Researcher: The target is a bacterial GCN5-related N-acetyltransferase: MMEWHWLPFQELSTVQLYAAMQLRQRVFVLEQTCVFQDADGIDLHSWHGLGYLPNGELGAYARIVPPGQAFHLPSIGRVVTAPELRGKSAGYELMQQAMAQTARLFPGHDVKIGAQAHLQRFYSRFGFQPVGELYDEDGISHIHMIAPAAP

The starting design is a 75-residue minibinder: DEILLFILRSFIEDYEEKAEGMSEEDRKRYKKKFERKLKRIIRDALSFGYSKEEIKEVMKKMKGKQAKLVKKYLQ

Predicted starting complex, target first:
């Protein structure tokens, strides 16, 4: 159970921004060894979701990307949980929060993501269905997925 | 899950096929890249809805050396 804050970029404190970037780098760069431009400018236009553990550490993060940035639909990206939360329901909590917040920000909009193909089962629990074919990105199979707007 | 098995099997088979034709030096570099991506796939799966037990069932359908590499990243 985490305490959630959803903030547009301009409302993040410097400490909140640092914590978000630190967690993203810890997982994507250090652990997964992905060499890419993580801070890609889309952060400036996004809402940042910060899930805090009771001890004050950041346990989970995602960003909500508005329509017209990644896709014509709103999107959720940079989905990450702290490594010490593996095997616990942190990923489900994160996505439940992100889907709820996306529906508040962009009511009536379907949501589109570019998902790593091995995570299709996970995203399908939130209404995402694959669209199109598998594509390769940096040697890892991906697929676009769309979830219909919340009722 | 059949999706994870398909993705892992395809990923490993592609590695094995391509590595066969490489020089010893190229094979070393390619193996390092392969292991990084394998680690990413396994740790993402553990973060997002797969149990260690489910991944162990997938490992039973892999060659022993590659299953050992997968096991390394289940911790």
């Amino acid at each position: 159970m985490m305490e959630w804050h959803w903030l547009p970029f301009q409302e993040l404190s410097t400490v909140q921004l640092y914590a978000a970037m630190q967690l993203r780098q810890r997982v994507f760069v250090l652990e997964q060894t992905c060499v890419f431009q993580d801070a890609d400018g889309i952060d400036l236009h996004s809402w940042h979701g910060l899930g805090y553990l009771p001890n004050g550490e950041l346990g989970a993060y995602a960003r909500i990307v508005p329509p017209g940035q990644a896709f014509h639909l709103p999107s959720i990206g940079r989905v990450v949980t702290a490594p010490e939360l593996r095997g616990k329901s942190a990923g489900y909590e994160l996505m439940q929060q992100a889907m709820a917040q996306t529906a508040r920000l962009f009511p009536g909009h379907d949501v589109k993501i570019g998902a790593q193909a091995h995570l299709q089962r996970f995203y399908s629990r939130f209404g995402f269905q694959p669209v199109g074919e598998l594509y390769d990105e940096d040697g890892i199979s991906h697929i676009h997925m769309i979830a219909p707007a919340a009722p | 899950d059949e999706i994870l098995l398909f993705i892992l099997r395809s990923f490993i088979e592609d590695y094995e096929e391509k590595a066969e034709g490489m020089s010893e030096e190229d094979r070393k570099r390619y193996k390092k890249k392969f292991e990084r991506k394998l680690k990413r796939i396994i740790r993402d799966a553990l973060s997002f809805g797969y149990s260690k037990e489910e991944i162990k069932e997938v490992m039973k359908k892999m060659k022993g050396k590659q299953a050992k590499l997968v096991k390394k990243y289940l911790q």

How does it sit?

Modeller: Every structure and binding change here is a computational prediction, not an observation. The binder's second helix supplies most of the interface. Its Phe48 rests against the target's Val79, Thr81, Gly91, Leu119 and Phe122, while its Lys37, Arg40, Arg43, Asp44 and Ser47 make polar contacts. The first helix lies against the target's Ala117, His118 and Gln120, and Glu54 in the third pairs with the target's Arg121.

Researcher: What does threonine in place of Arg36, in the second helix, do?

Modeller: Predicted affinity is about unchanged. Arginine only grazes the target's Thr33, and threonine settles against it with no evident gain. The starting design remains the current lead.

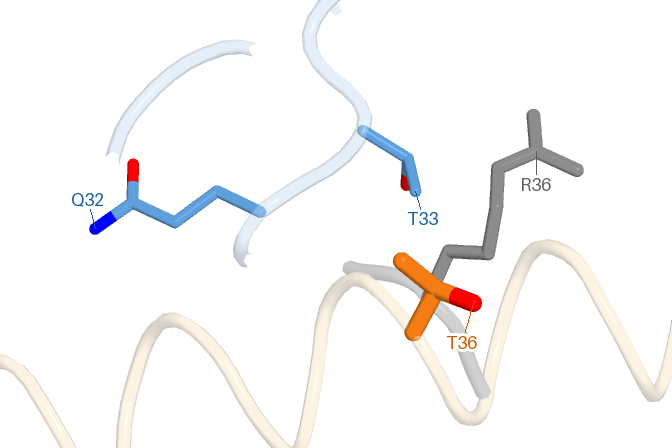
Threonine in place of Arg36 near the target's Gln32 and Thr33, with the old side chain gray, the new one orange and target residues blue. The close-ups each come from a single predicted structure, whose polar contacts are dashed; the text counts only contacts that most of the models share.

Researcher: And alanine in place of Ser47, further along that helix?

Modeller: That is expected to hurt. Alanine still touches the target's Arg86 but lacks the hydroxyl that hydrogen-bonds to it, and the backbone bond from binder Arg43 to Arg86 also goes. This spot seems to favor a polar partner.

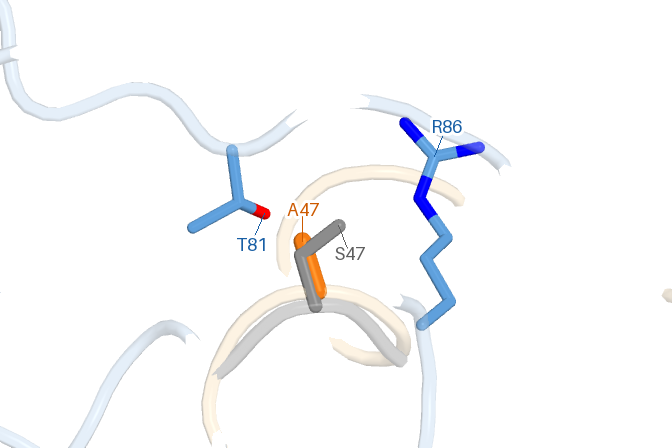
Alanine in place of Ser47, with the target's Thr81 and Arg86.

Researcher: Valine in place of Ile41, together with phenylalanine in place of Leu46?

Modeller: The pair scores far below the current lead, with no reliable pose. In the lead, Ile41 meets the target's His118 and Ile140, and Leu46 its Arg86. Lost packing or added bulk could be responsible; this step cannot separate them.

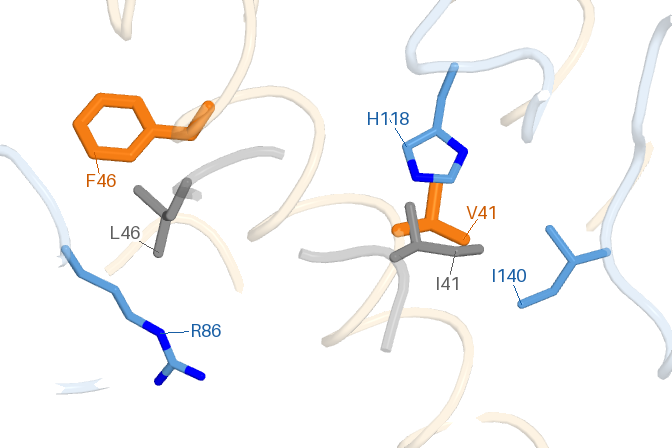
Valine in place of Ile41 and phenylalanine in place of Leu46, with the target's Arg86, His118 and Ile140.

Researcher: What about arginine in place of Lys37 and asparagine in place of Phe48?

Modeller: Predicted affinity decreases sharply, and the binder's placement becomes uncertain. Lys37 normally bonds to the backbone of the target's Asp138, and Phe48 covers a largely nonpolar patch. Small, polar asparagine plausibly suits that patch poorly, but either substitution could contribute.

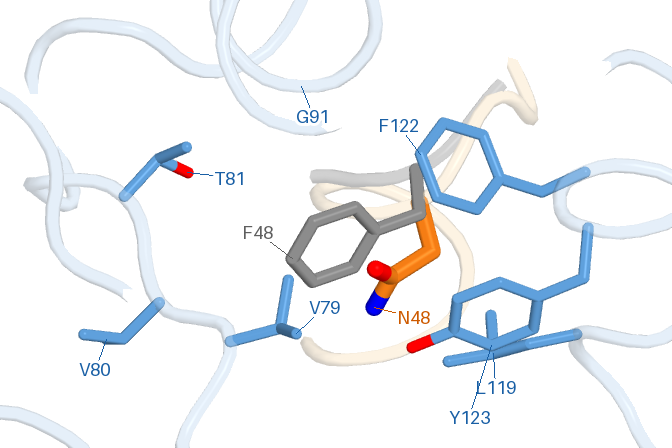
Asparagine in place of Phe48, laid onto the earlier design's pose, with target residues including Val79, Leu119 and Phe122.

Researcher: Phenylalanine in place of Gly49, at the end of the second helix?

Modeller: The predicted effect is strongly negative, again without a dependable pose. Glycine's backbone bonds to the target's Arg121, and so close an approach probably leaves no room for a ring.

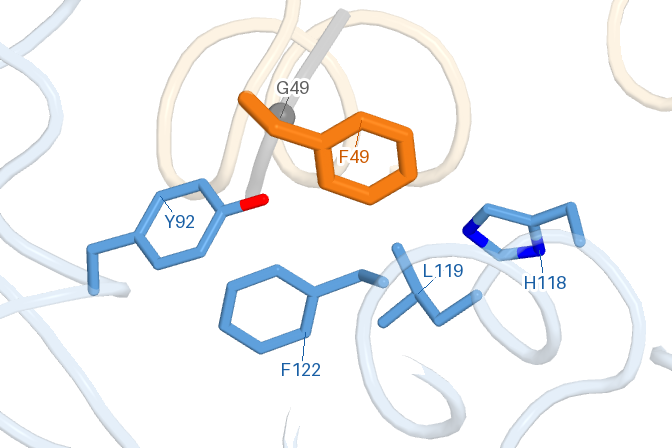
Phenylalanine in place of Gly49, with the target's Tyr92, His118, Leu119 and Phe122.

Researcher: Serine in place of Ala45, in the same helix?

Modeller: This is expected to help, and it becomes the current lead. Both residues merely brush the target's His118 and Leu119, so the contacts do not explain the gain.

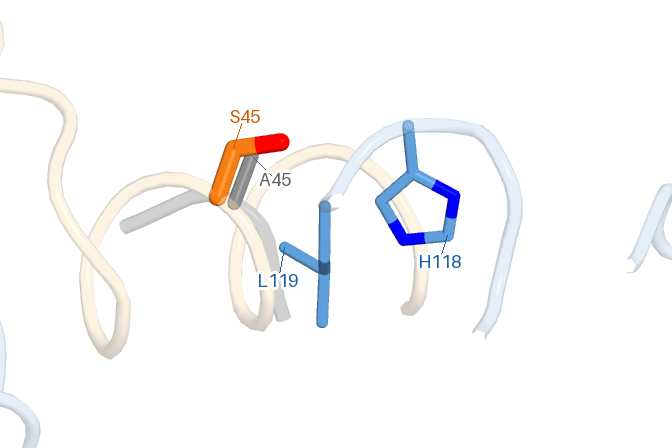
Serine in place of Ala45, with the target's His118 and Leu119.

Researcher: Next door, threonine in place of Asp44?

Modeller: Predicted affinity increases, so the current lead now carries Thr44 and Ser45. Aspartate hydrogen-bonds to the target's Gln32 and Gln116; threonine instead leans on Gln32 and bonds to His118. Binder Arg40 loses its bond to Gln116, and Arg43 and Ser47 lose theirs to Arg86. Perhaps a neutral side chain is easier to bury here than a carboxylate, outweighing those losses.

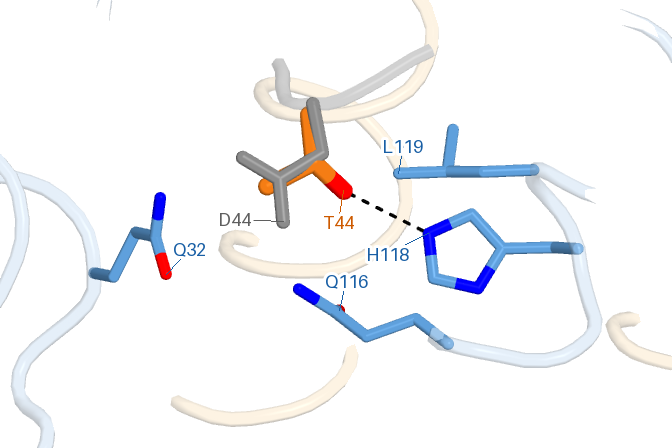
Threonine in place of Asp44, with the target's Gln32, Gln116, His118 and Leu119.

Researcher: Arginine in place of Lys33, earlier in that helix?

Modeller: The predicted effect is neutral, and the lead stands. Neither side chain keeps a lasting contact with the target.

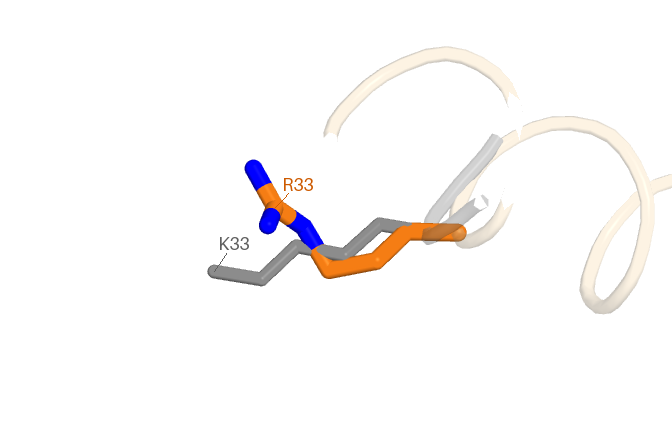
Arginine in place of Lys33, with no target residue close enough to draw.

Researcher: Lysine in place of Arg36, plus glutamine in place of Arg43?

Modeller: They score about level with the current lead and are not kept. Lysine loosens contact with the target's Thr33. Glutamine still touches the target's Glu31 and Arg86, giving up a salt bridge to the former but removing a like charge beside the latter, and binder Ser47 regains its bond to Arg86. These effects may cancel.

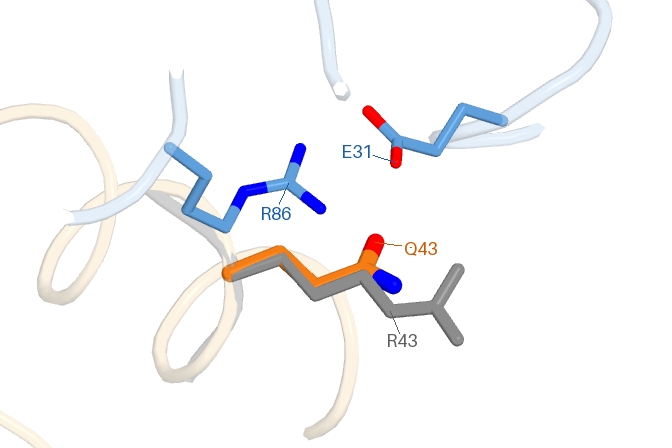
Glutamine in place of Arg43, with the target's Glu31 and Arg86.

Researcher: How about lysine in place of Ser47 and alanine in place of Gly49?

Modeller: Together they are expected to help, and both join the current lead. Ser47 has only a faint hold by now, whereas lysine lies against the target's Thr81 and bonds to its side chain and backbone. Alanine keeps the backbone bond to the target's Arg121.

Elsewhere, binder Leu46 gains a backbone bond to the target's Lys88, and Thr44 meets Leu119. Binder Arg40 and Arg43 lose salt bridges to Asp138 and Glu31, though Arg43 also escapes the like charge of Arg86. This step alone cannot divide the credit.

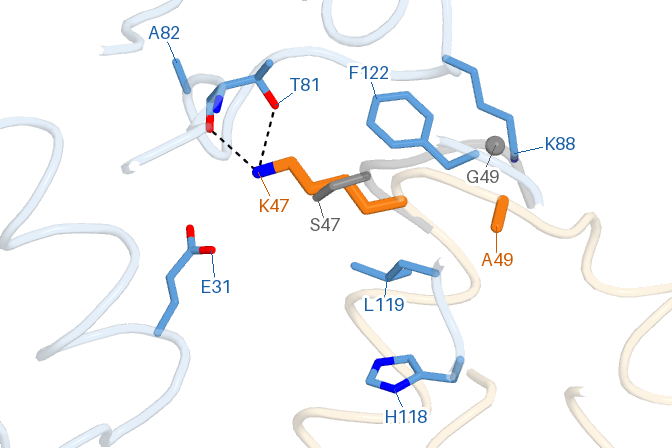
Lysine in place of Ser47 and alanine in place of Gly49, with target residues including Thr81, Lys88 and Phe122.

Researcher: In the first helix, tryptophan in place of Phe11?

Modeller: Predicted affinity decreases greatly. Phenylalanine skims the target's Gly139, and tryptophan also skims Ile140 and Ser141, while binder Lys37 loses its hold on Asp138. The larger ring may disturb how this target loop meets the binder.

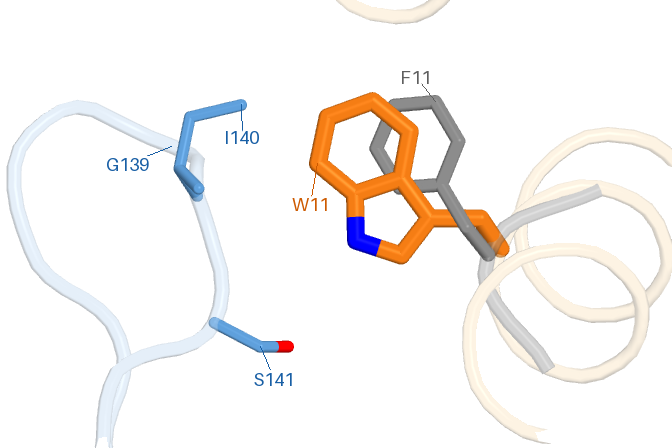
Tryptophan in place of Phe11, with the target's Gly139, Ile140 and Ser141.

Researcher: In the third helix, phenylalanine in place of Glu54?

Modeller: Predicted affinity hardly moves, and the lead stays. The salt bridge to the target's Arg121 gives way to a glancing contact, and binder Ala49 loses its bond to that arginine. Neither interaction appears essential.

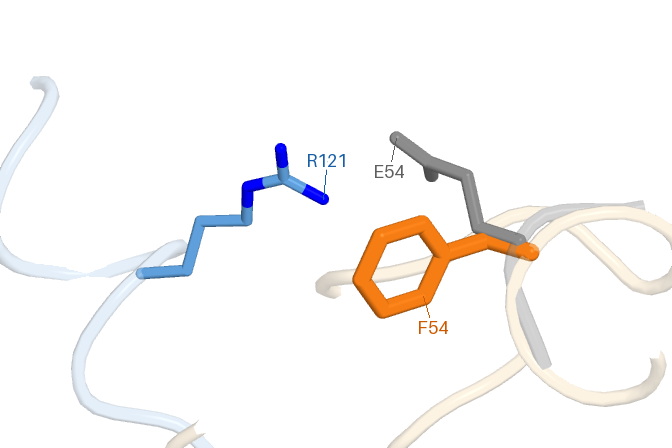
Phenylalanine in place of Glu54, with the target's Arg121.

Researcher: What if serine goes back in place of Lys47?

Modeller: It scores far below the current lead. Serine bonds to the target's Arg86 rather than Thr81, and binder Arg43 again sits near that like charge. The Lys37 salt bridge to the target's Asp138 and the Leu46 bond to its Lys88 disappear. Since Ala49 remains, this isolates lysine's value, which probably lies in its reach to Thr81.

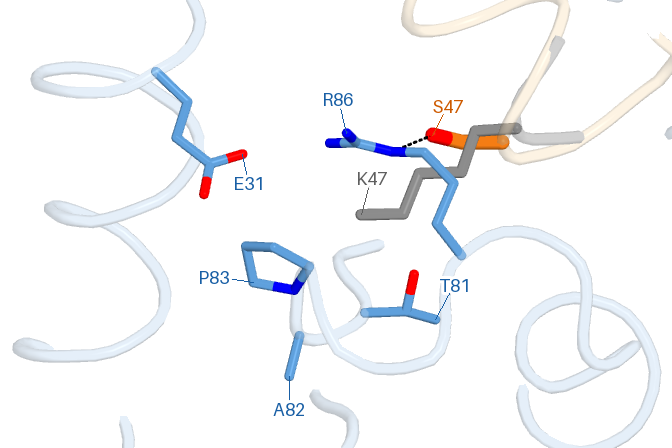
Serine in place of Lys47, with target residues including Thr81 and Arg86.

Researcher: Isoleucine in place of Phe48?

Modeller: The predicted effect is negative. Isoleucine keeps contact with the target's Leu119 and Phe122 but misses Gly91, and binder Ala49 loses its bond to Arg121. Being hydrophobic seems insufficient; the broad ring probably fills the patch better.

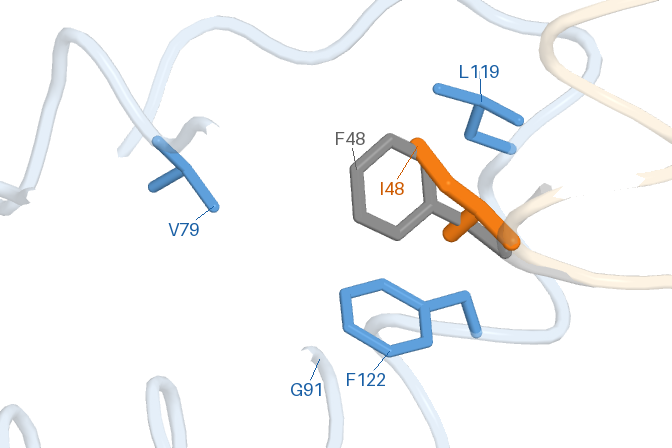
Isoleucine in place of Phe48, with the target's Val79, Gly91, Leu119 and Phe122.

Researcher: And that same substitution with glutamate in place of Arg40?

Modeller: The combination is expected to hurt badly, more than isoleucine alone, which implicates glutamate. Arg40 bonds to the target's Gln32 and touches Cys34; glutamate only rests against Gln32 and Ile140. Isoleucine again misses Gly91, and binder Lys47 shifts its backbone partner from Thr81 to Ala82. Glutamate cannot donate arginine's hydrogen bond, and its charge may suit the nearby acidic target residues poorly.

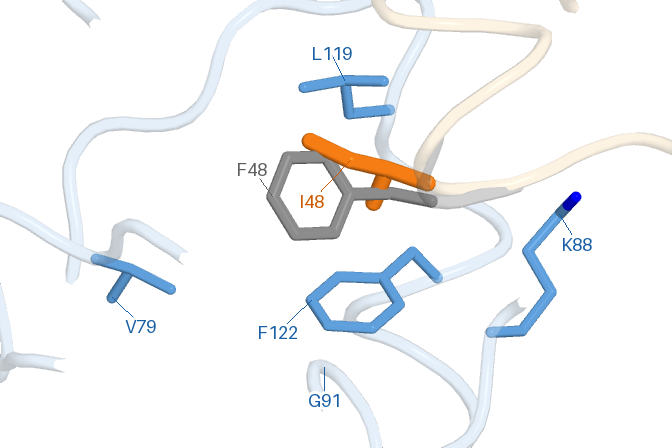
Isoleucine in place of Phe48, with target residues including Gly91, Leu119 and Phe122.

Researcher: Glutamate in place of Ile41, with threonine in place of Lys47?

Modeller: Predicted affinity decreases steeply, and no trustworthy pose emerges. Glutamate puts a charge where isoleucine nestles against the target's His118, while threonine is probably too short to reach Thr81 as lysine does. Both could matter.

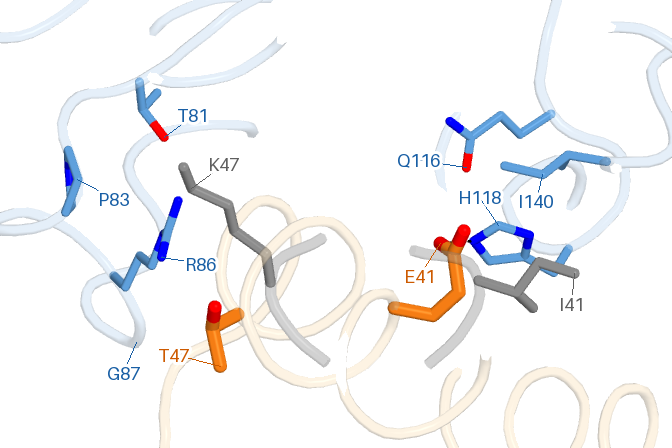
Glutamate in place of Ile41 and threonine in place of Lys47, with target residues including Thr81, His118 and Ile140.

Researcher: Proline in place of Lys47?

Modeller: That scores far below the current lead, and the pose shifts. Contact moves from the target's Thr81 to its Arg86 and the Gly87 backbone. The binder's first helix gains contacts, but Lys37 loses its salt bridge to Asp138 and Arg40 leaves Cys34. Besides lacking lysine's reach, proline may distort the helix.

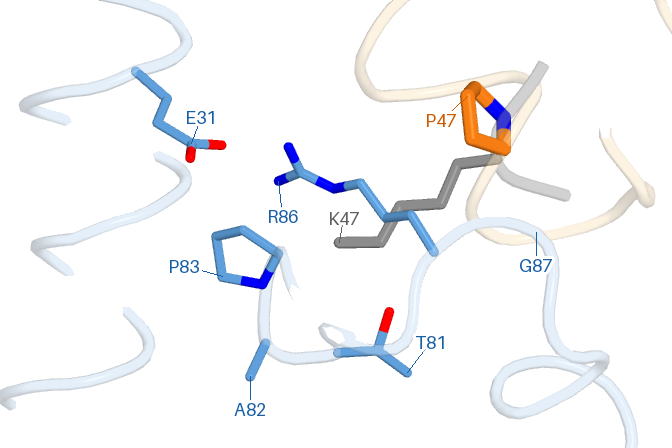
Proline in place of Lys47, with target residues including Thr81, Arg86 and Gly87.

Researcher: Methionine in place of Ile7, in the first helix?

Modeller: The predicted effect is heavily negative. Isoleucine fits against the target's Ala117 and His118; methionine keeps His118 but trades Ala117 for Ile140 and Ser141. Binder Lys37 loses Ile140, and Phe48 loses Gly91, suggesting that the longer side chain unsettles the wider fit.

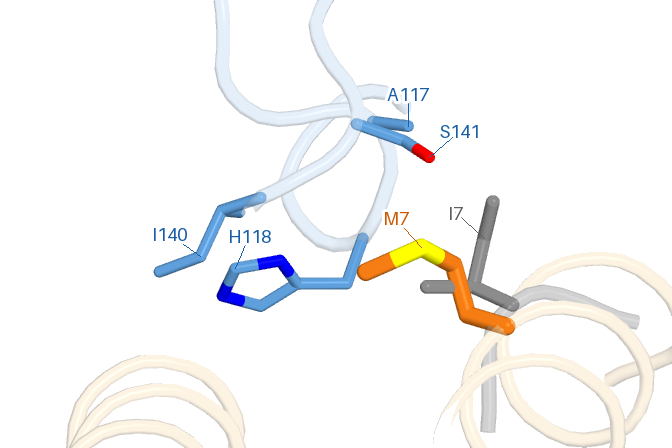
Methionine in place of Ile7, with the target's Ala117, His118, Ile140 and Ser141.

Researcher: Leucine in place of Lys37, with threonine in place of Lys47?

Modeller: These are expected to hurt. Leucine touches the target's Gly139 and Ile140 but cannot pair with Asp138, and threonine bonds to Arg86 instead of Thr81. Backbone bonds from binder Leu46 and Tyr50 to Lys88, and from Ala49 to Arg121, vanish too. Neither substitution is isolated.

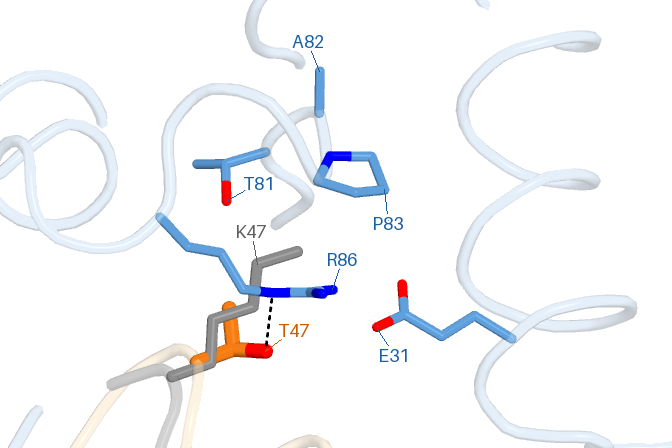
Threonine in place of Lys47, with target residues including Thr81 and Arg86.

Researcher: Which design comes out best overall?

Modeller: The one carrying Thr44, Ser45, Lys47 and Ala49. It scores far above the start, with a confidently predicted interface: DEILLFILRSFIEDYEEKAEGMSEEDRKRYKKKFERKLKRIIRTSLKFAYSKEEIKEVMKKMKGKQAKLVKKYLQ

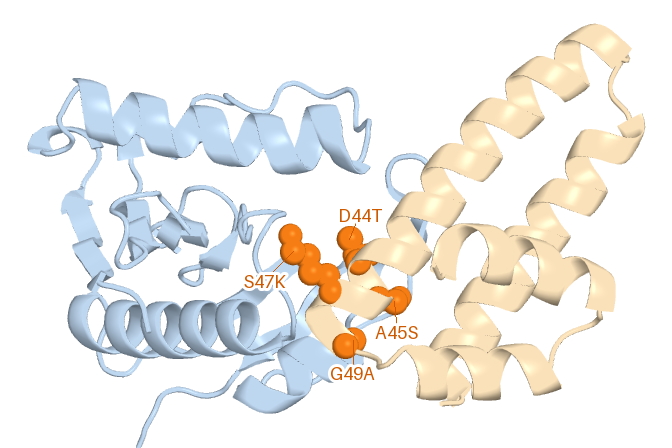
The final complex, with the target pale blue, the binder pale orange and side chains that differ from the start as orange spheres.

Researcher: So what does this target want from a binder?

Modeller: The predictions favor an interface carried by the second helix: lysine at 47 reaching the target's Thr81, phenylalanine at 48 covering Gly91, Leu119 and Phe122, and arginine at 40 bonding to Gln32. They prefer neutral threonine to aspartate at 44, serine to alanine at 45, and a small residue at 49. Binder Ile7 fits against the target's Ala117 and His118. Lys37 beside the target's Asp138 and Ile41 against His118 also look worth keeping, though neither is changed alone. Binder positions 33, 36, 43 and 54 tolerate the substitutions tried.

The predictions disfavor extra bulk at 11 or 49, methionine at 7, glutamate at 40, a smaller side chain at 48, and short residues or proline at 47.